Side-chain replacements in a nanobody designed against a DUF5659 domain-containing protein

A cysteine, set in a helix rich in arginine and glutamate, marked the site addressed on the target, a DUF5659 domain-containing protein from a spirochete endosymbiont of Olavius algarvensis. A neighboring loop and strand also formed part of this surface.

Target sequence: MEPIQTDSIQEHSIRTSDFYEAAYYLSEGIPPEEITCRHLNKNIICDFYFDPRQIGSHQFNYHSSQAIVNLLAFRRSYAEVLTCANQAKREYRKGQKSASYGE

Starting nanobody (VHH) sequence: QVQLQESGGGLEQPGGSLRLSCATSGVDFDTSALGWYRQAPGKQRELVATFMSAYLTKYADFVEGRFTISRDNAKNTVYLQMNGLRPEDTAVYYCHALEVDLDTGRPIDYWGQGTQVTVSS

Computed backbone of the complex, before any changes:
């Protein structure tokens, strides 16, 4: 358990592992503050974290099927989210394997 | 056509500094992951520092605050400021770009030719 004397960004942030949701926020000019990866069973899951003060109504709009995006802005943001997640997973896997070769 | 051109490597003394540059062309500078890896003789290539995205950076633990990655979007150039150099920093340093092909969902890696950094013992 993390020390209580400091708040972590993860405890006070909007978290999502839905890359479309993350790309939606990014396409609206709201960048992620952090990305972390974890195991869920045998899969690697990446979570993106966003400042709730910047999110406004976007979280509600996304989850109520009311999100509207500029198509090209969303496409670019989705590419960025996928790239970020791919890089994060690679570094996470490296940390899990130690110095093992041949994997 | 993607091209990554590193420069700025060389020989330095312990505690010294170097600044590496990577001029990029053909990469989508705003949506790509851009950064630096290194490979010492007999070791695997390892991350040094990267922009995970335009907004997020990651440094390897061994950097310990000594290196700083930066970018100049107008010049499509990524930099690595290396301070407090140690003999174990001796390696070939590679510029790296990662893009995702949206049609297939697959990552595409691009590598520069590398620039040698040597820190005398």
């Amino acid at each position: 358990m993390e020390p209580i004397q400091t708040d972590s960004i993860q405890e006070h942030s909007i978290r999502t592992s839905d890359f479309y949701e993350a790309a939606y926020y990014l396409s609206e000019g709201i960048p992620p503050e952090e990305i972390t990866c974890r195991h869920l069973n045998k899969n690697i899951i990446c979570d993106f974290y966003f400042d709730p003060r910047q999110i406004g109504s976007h979280q509600f709009n996304y989850h109520s099927s009311q999100a509207i995006v500029n198509l090209l802005a969303f496409r670019r943001s989705y590419a960025e989210v996928l790239t970020c997640a791919n890089q994060a997973k690679r570094e996470y896997r490296k940390g899990q394997k130690s110095a093992s070769y041949g994997e | 056509q993607v091209q990554l051109q590193e420069s700025g490597g060389g020989l330095e003394q312990p505690g010294g500094s170097l600044r590496l540059s990577c001029a990029t062309s053909g990469v989508d500078f705003d949506t790509s992951a851009l950064g630096w890896y290194r490979q010492a003789p007999g070791k695997q290539r390892e991350l040094v520092a990267t922009f995970m995205s335009a907004y997020l950076t990651k440094y390897a633990d061994f950097v310990e605050g000594r290196f700083t990655i930066s970018r100049d979007n107008a010049k499509n150039t990524v930099y690595l400021q290396m301070n407090g150099l140690r003999p174990e920093d001796t390696a070939v340093y590679y510029c790296h770009a990662l893009e995702v092909d949206l049609d297939t969902g697959r990552p595409i890696d691009y590598w520069g030719q590398g620039t040698q950094v040597t820190v005398s013992s």

All structures and effects on binding described here were computed by a predictive model, and none was measured experimentally. Residues were numbered sequentially along each chain, without an antibody numbering scheme. Each candidate was made from the best design so far, the incumbent, and compared with it.

The first candidate, L56T/L102P, had a strongly negative predicted effect. In CDR2, binder Leu56 had lain along target Pro32, Glu33, Glu34 and Ile35, whereas threonine packed only against Ile35 and hydrogen-bonded to the Pro32 backbone. In CDR3, Leu102 had covered target Arg75, Tyr78 and Ala79, of which proline reached only Ala79. Binder Val100 gained a backbone hydrogen bond to target Thr83. Reduced packing probably outweighed the new bonds, although the cost could not be assigned to either replacement.

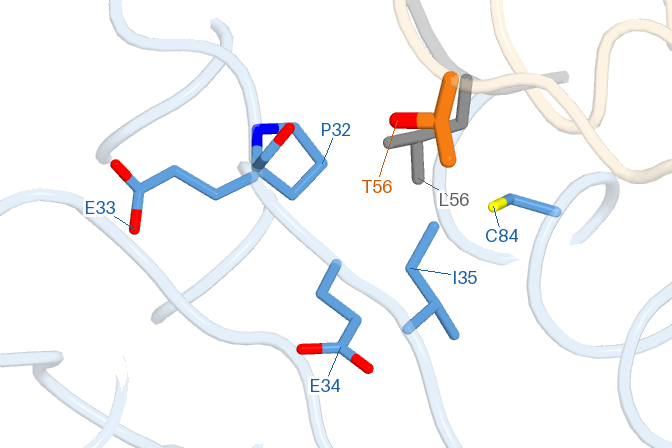
L56T beside target Pro32 to Ile35 and Cys84, with the old side chain in gray, the new one in orange and target residues in blue. Throughout, dashed lines are the polar contacts of just the one model drawn; a bond that most other predictions lack is treated as absent in the text.

T31Q/H96S was computed to be unfavorable. In CDR1, Thr31 had rested against target Arg76 and Glu80; glutamine kept Arg76, lost Glu80 and added a backbone hydrogen bond to target Thr83. In CDR3, His96 had grazed target Gln87 and Arg90, and serine grazed only Arg90. Nearby binder Leu98 lost its packing against both, which suggested an indirect cost from one or both replacements.

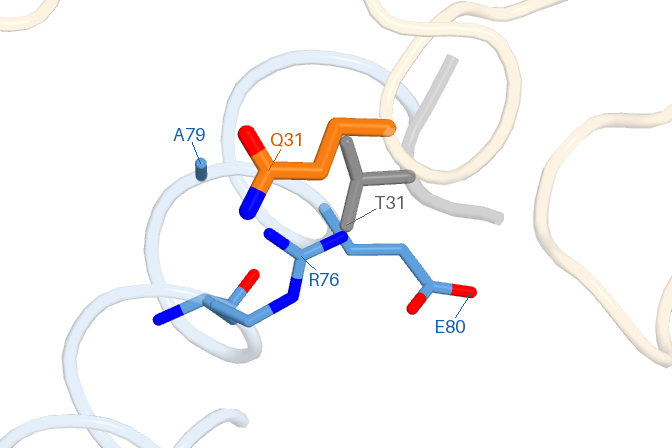
T31Q with target Arg76, Ala79 and Glu80.

T31D/Y55R was predicted to weaken binding greatly. In the incumbent, Thr31 met target Arg76 and Glu80, while Tyr55 of CDR2 lay against target Leu26 and Pro31. The candidate could not be placed reliably on the target, so its contacts were unknown. An acid near Glu80 or a charge on the nonpolar leucine and proline could each have been poorly tolerated.

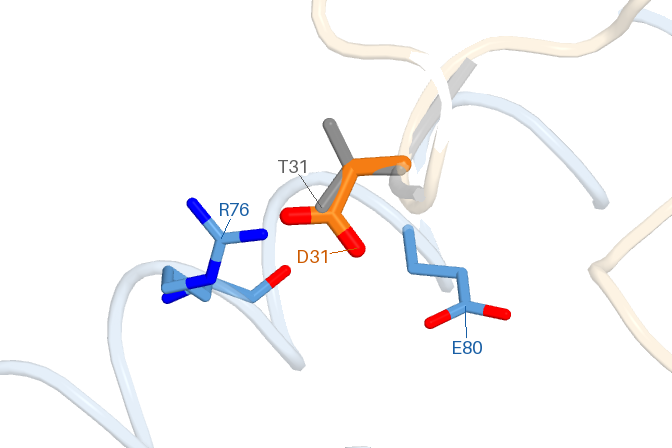
T31D, laid onto the earlier design's pose, with target Arg76 and Glu80.

For T50R in CDR2, the predicted effect was negative. Threonine had only brushed target Gln87, whereas arginine packed against it and formed a hydrogen bond. Binder Thr31 also gained contact with target Ala79, but framework Leu47 lost its contact with target Glu91. Accommodating the long side chain may have disturbed the neighboring interface by more than the hydrogen bond repaid.

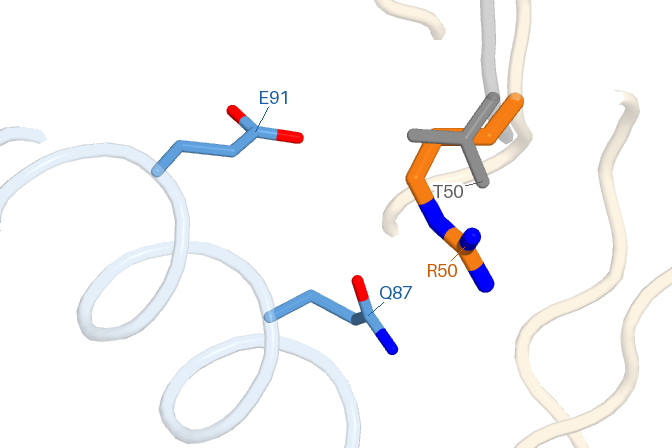
T50R with target Gln87 and Glu91.

L56I was computed to be highly unfavorable. Binder Leu56 had spanned target Pro32 to Ile35, and with isoleucine no dependable arrangement of the complex emerged. The two side chains share their size and nonpolar character, but isoleucine branches closer to the backbone. Shape therefore appeared to matter here, although there were no new contacts to show how.

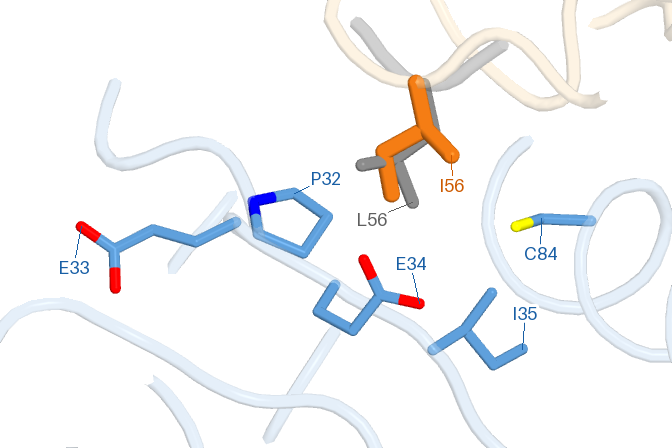
L56I, laid onto the earlier design's pose, with target Pro32 to Ile35 and Cys84.

The CDR3 replacement V100D was predicted to weaken binding. Valine had packed against target Leu82 and Thr83. Aspartate retained Leu82 and formed hydrogen bonds to Thr83, including its backbone, and to target Asn86, while binder Leu98 lost contact with target Arg90. Removing water from a carboxylate beside a leucine is costly, and the added bonds probably did not compensate.

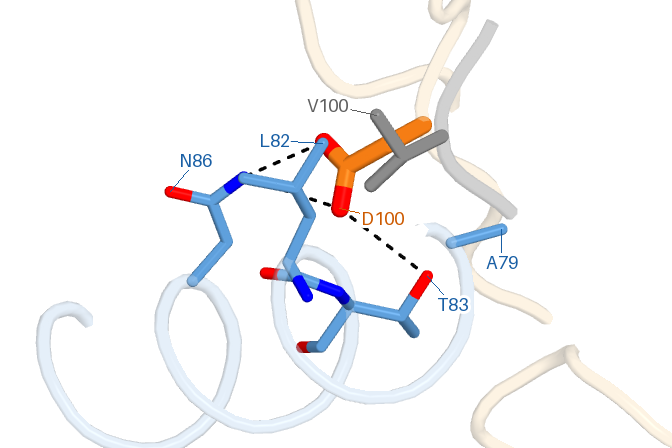
V100D with target Ala79, Leu82, Thr83 and Asn86.

L98Y, also in CDR3, had a negative predicted effect. Tyrosine contacted the same target residues as leucine: Thr83, Asn86, Gln87 and Arg90. Elsewhere, binder Ser53 gained a hydrogen bond to target Glu80, and binder Val100 exchanged its packing on Thr83 for a backbone hydrogen bond. Binder Lys58 and Leu102 lost target Glu91 and Arg75, respectively. These losses at opposite ends of the helical site suggested that the ring had shifted how the nanobody sat.

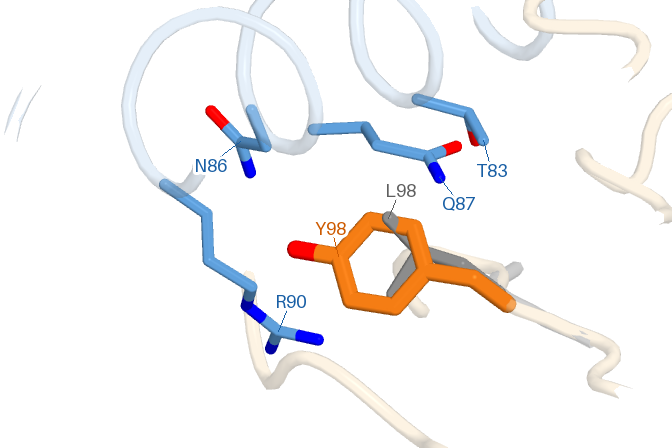
L98Y with target Thr83, Asn86, Gln87 and Arg90.

The predicted effect of D30N in CDR1 was essentially neutral, and the incumbent was retained. Aspartate had formed a salt bridge with target Arg76, whereas asparagine made only a marginal contact with target Glu80. That bridge seemed dispensable, perhaps because binder Asp28 also paired with Arg76.

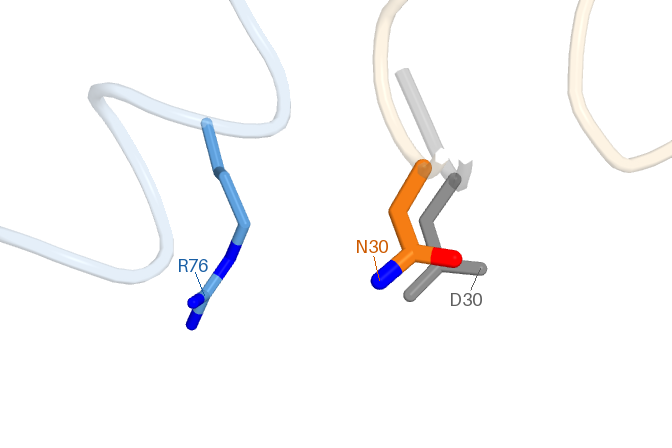
D30N with target Arg76.

L56G was computed to be unfavorable. With no side chain, binder position 56 gave up its packing along target Pro32 to Ile35 and held no stable contact. Binder Tyr55 picked up Pro32, but binder Met52 lost target Ala88. The neighboring tyrosine apparently could not substitute for leucine, and glycine may also have loosened the loop.

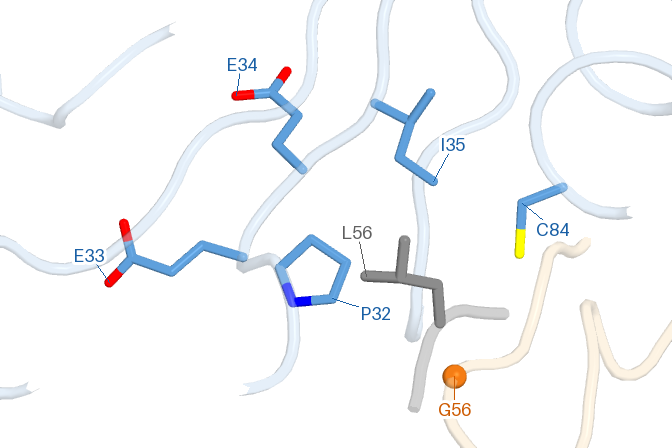
L56G with target Pro32 to Ile35 and Cys84.

At the same position, L56K was predicted to weaken binding. Lysine formed a salt bridge with target Glu34 in place of leucine's packing from Pro32 to Ile35. Although this stretch carried two glutamates, it appeared to reward a fitted nonpolar side chain more than a complementary charge, plausibly because water competes well for surface ion pairs.

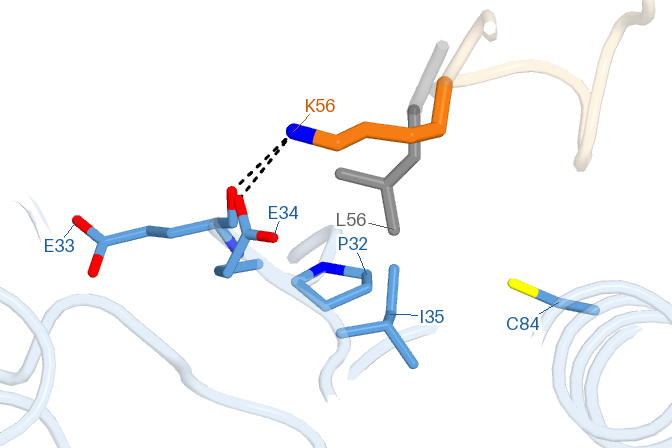
L56K with target Pro32 to Ile35 and Cys84.

K58G, in CDR2, had a negative predicted effect. Lysine had leaned against target Glu91, while glycine made no lasting contact. No salt bridge had been present, so the penalty may have reflected lost packing, weaker general charge attraction or a more flexible backbone.

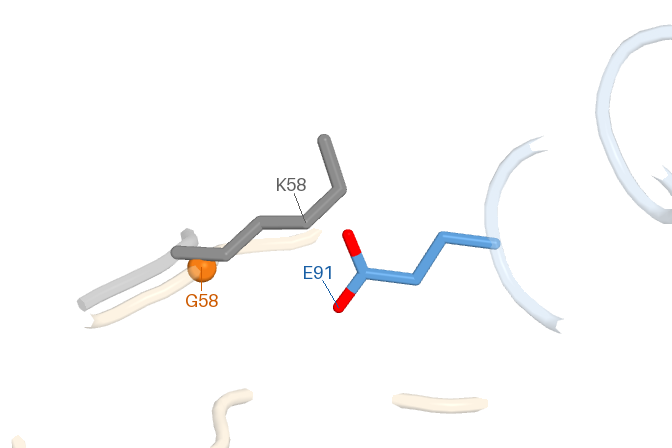
K58G with target Glu91.

The candidate L98D was computed to be unfavorable. Aspartate traded leucine's packing across target Thr83, Asn86, Gln87 and Arg90 for a salt bridge with Arg90. Binder Ala33, Met52 and Val100 gained contacts with target Gln87, Ile35 and Ala79, respectively. As with lysine at position 56, an ion pair seemed a poor exchange for broad packing, particularly as binder Asp109 already engaged Arg90.

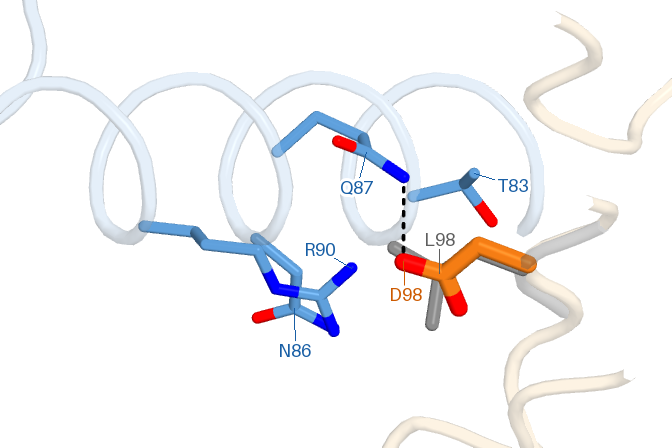
L98D with target Thr83, Asn86, Gln87 and Arg90.

A54R, in CDR2, was predicted to strengthen binding, and this candidate became the incumbent. Alanine had offered target Glu80 only a backbone hydrogen bond. Arginine preserved that bond, packed against the glutamate and formed a salt bridge with it. Binder Thr31 gained target Ala79, while binder Lys58 lost target Glu91. The likely advantage was that this charge pair was added to the position's existing interaction, with no side-chain packing surrendered there.

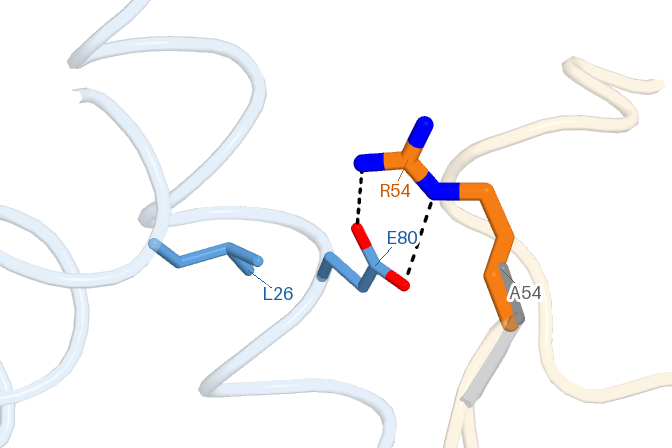
A54R with target Leu26 and Glu80.

With Arg54 carried forward, L102W had a negative predicted effect. Binder Leu102 had touched target Arg75, Tyr78 and Ala79, but tryptophan met only Arg75. The larger side chain thus reached fewer parts of the helix, possibly because its rigid ring system could not settle among these residues.

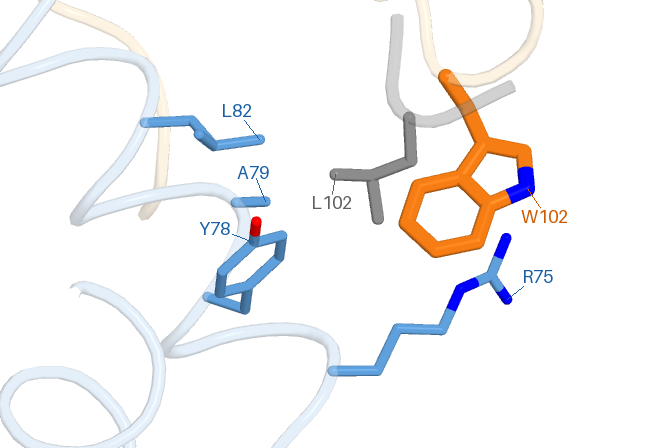
L102W with target Arg75, Tyr78, Ala79 and Leu82.

L102F was computed to be unfavorable as well. Phenylalanine kept leucine's contacts with target Arg75 and Tyr78 and lost Ala79. Together with the tryptophan result, this suggested that a flat aromatic ring suited the position less than an aliphatic side chain, although the missing contact alone did not establish the cause.

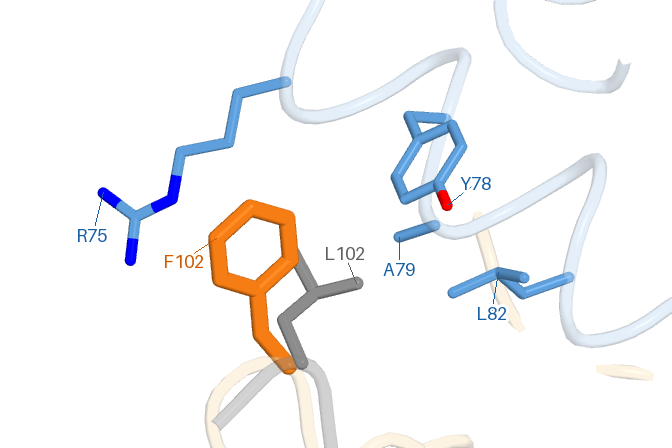
L102F with target Arg75, Tyr78, Ala79 and Leu82.

L98W was predicted to weaken binding severely. Tryptophan retained leucine's partners, target Thr83, Asn86, Gln87 and Arg90, and the only loss was between binder Thr50 and Gln87. The contacts did not explain so large an effect. Crowding was a reasonable inference, since the smaller tyrosine ring had incurred a lesser penalty in the earlier incumbent.

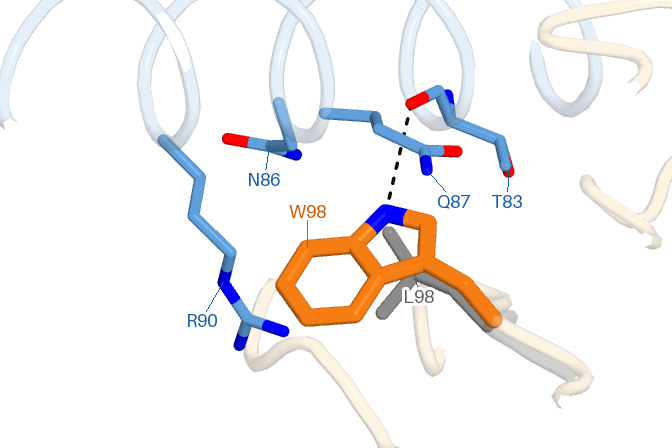
L98W with target Thr83, Asn86, Gln87 and Arg90.

For V100I/L102I, the predicted effect was positive, and both replacements were kept. Binder Ile100 preserved valine's packing on target Leu82 and Thr83 and extended it to Asn86. Binder Ile102 held target Arg75 and Tyr78 but lost Ala79, as phenylalanine had, so that contact was not essential in this combination. Modest reshaping of the aliphatic surface probably improved the fit of CDR3 to the helix, but neither replacement was tested alone.

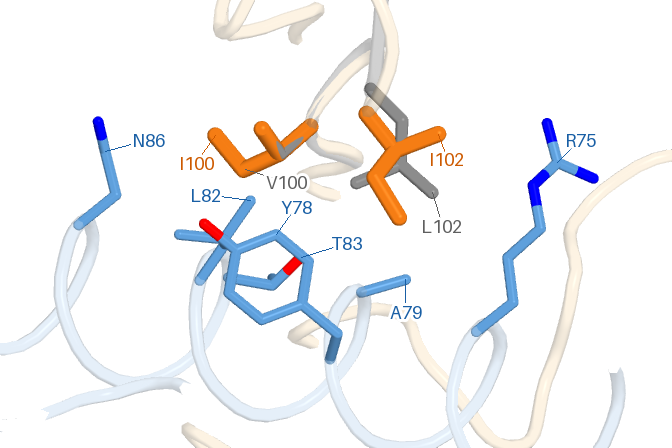
V100I/L102I with target Arg75, Tyr78, Ala79, Leu82, Thr83 and Asn86.

The best design overall carried A54R/V100I/L102I. It was computed to be far more favorable than the starting nanobody, and its interface was predicted with confidence.

Final sequence: QVQLQESGGGLEQPGGSLRLSCATSGVDFDTSALGWYRQAPGKQRELVATFMSRYLTKYADFVEGRFTISRDNAKNTVYLQMNGLRPEDTAVYYCHALEIDIDTGRPIDYWGQGTQVTVSS

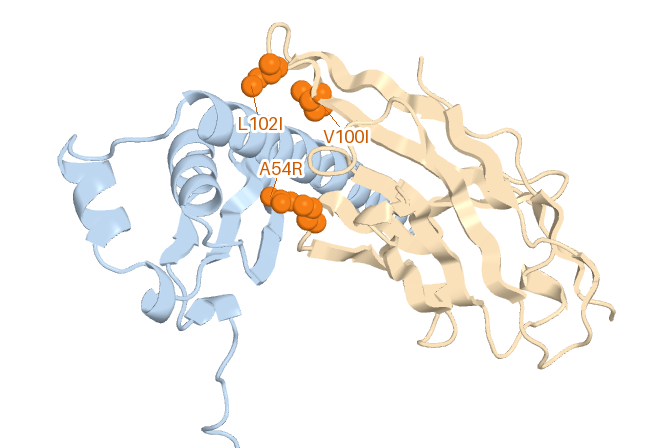
The whole final complex, with the target in pale blue, the binder in pale orange and the side chains that differ from the start as orange spheres.

Taken together, the predictions favored a binder that laid medium-sized aliphatic side chains on this target, despite its many charged residues. Leucine was preferred at binder position 56, along target Pro32 to Ile35, and at position 98, across target Thr83, Asn86, Gln87 and Arg90. Isoleucines at binder positions 100 and 102 were favored as a pair along the helix. Charge was useful at position 54, where arginine engaged target Glu80 while keeping the backbone hydrogen bond, and lysine was preferred to glycine at position 58, facing target Glu91.

Around these positions, the modelled interface placed binder Met52 and Ser53 against target Cys84, binder Tyr55 against target Leu26 and Pro31, and framework Tyr37 in a hydrogen bond with target Gln87. Binder Asp28 and Asp109 paired with target Arg76 and Arg90, respectively. None of these binder residues was varied alone, whereas binder Asp30 tolerated the loss of its charge. The predictions argued against aromatic rings at binder positions 98 and 102, isoleucine or glycine at 56, arginine at 50, and trading nonpolar packing for a charged side chain at 56, 98 or 100, even when a new salt bridge or hydrogen bond resulted.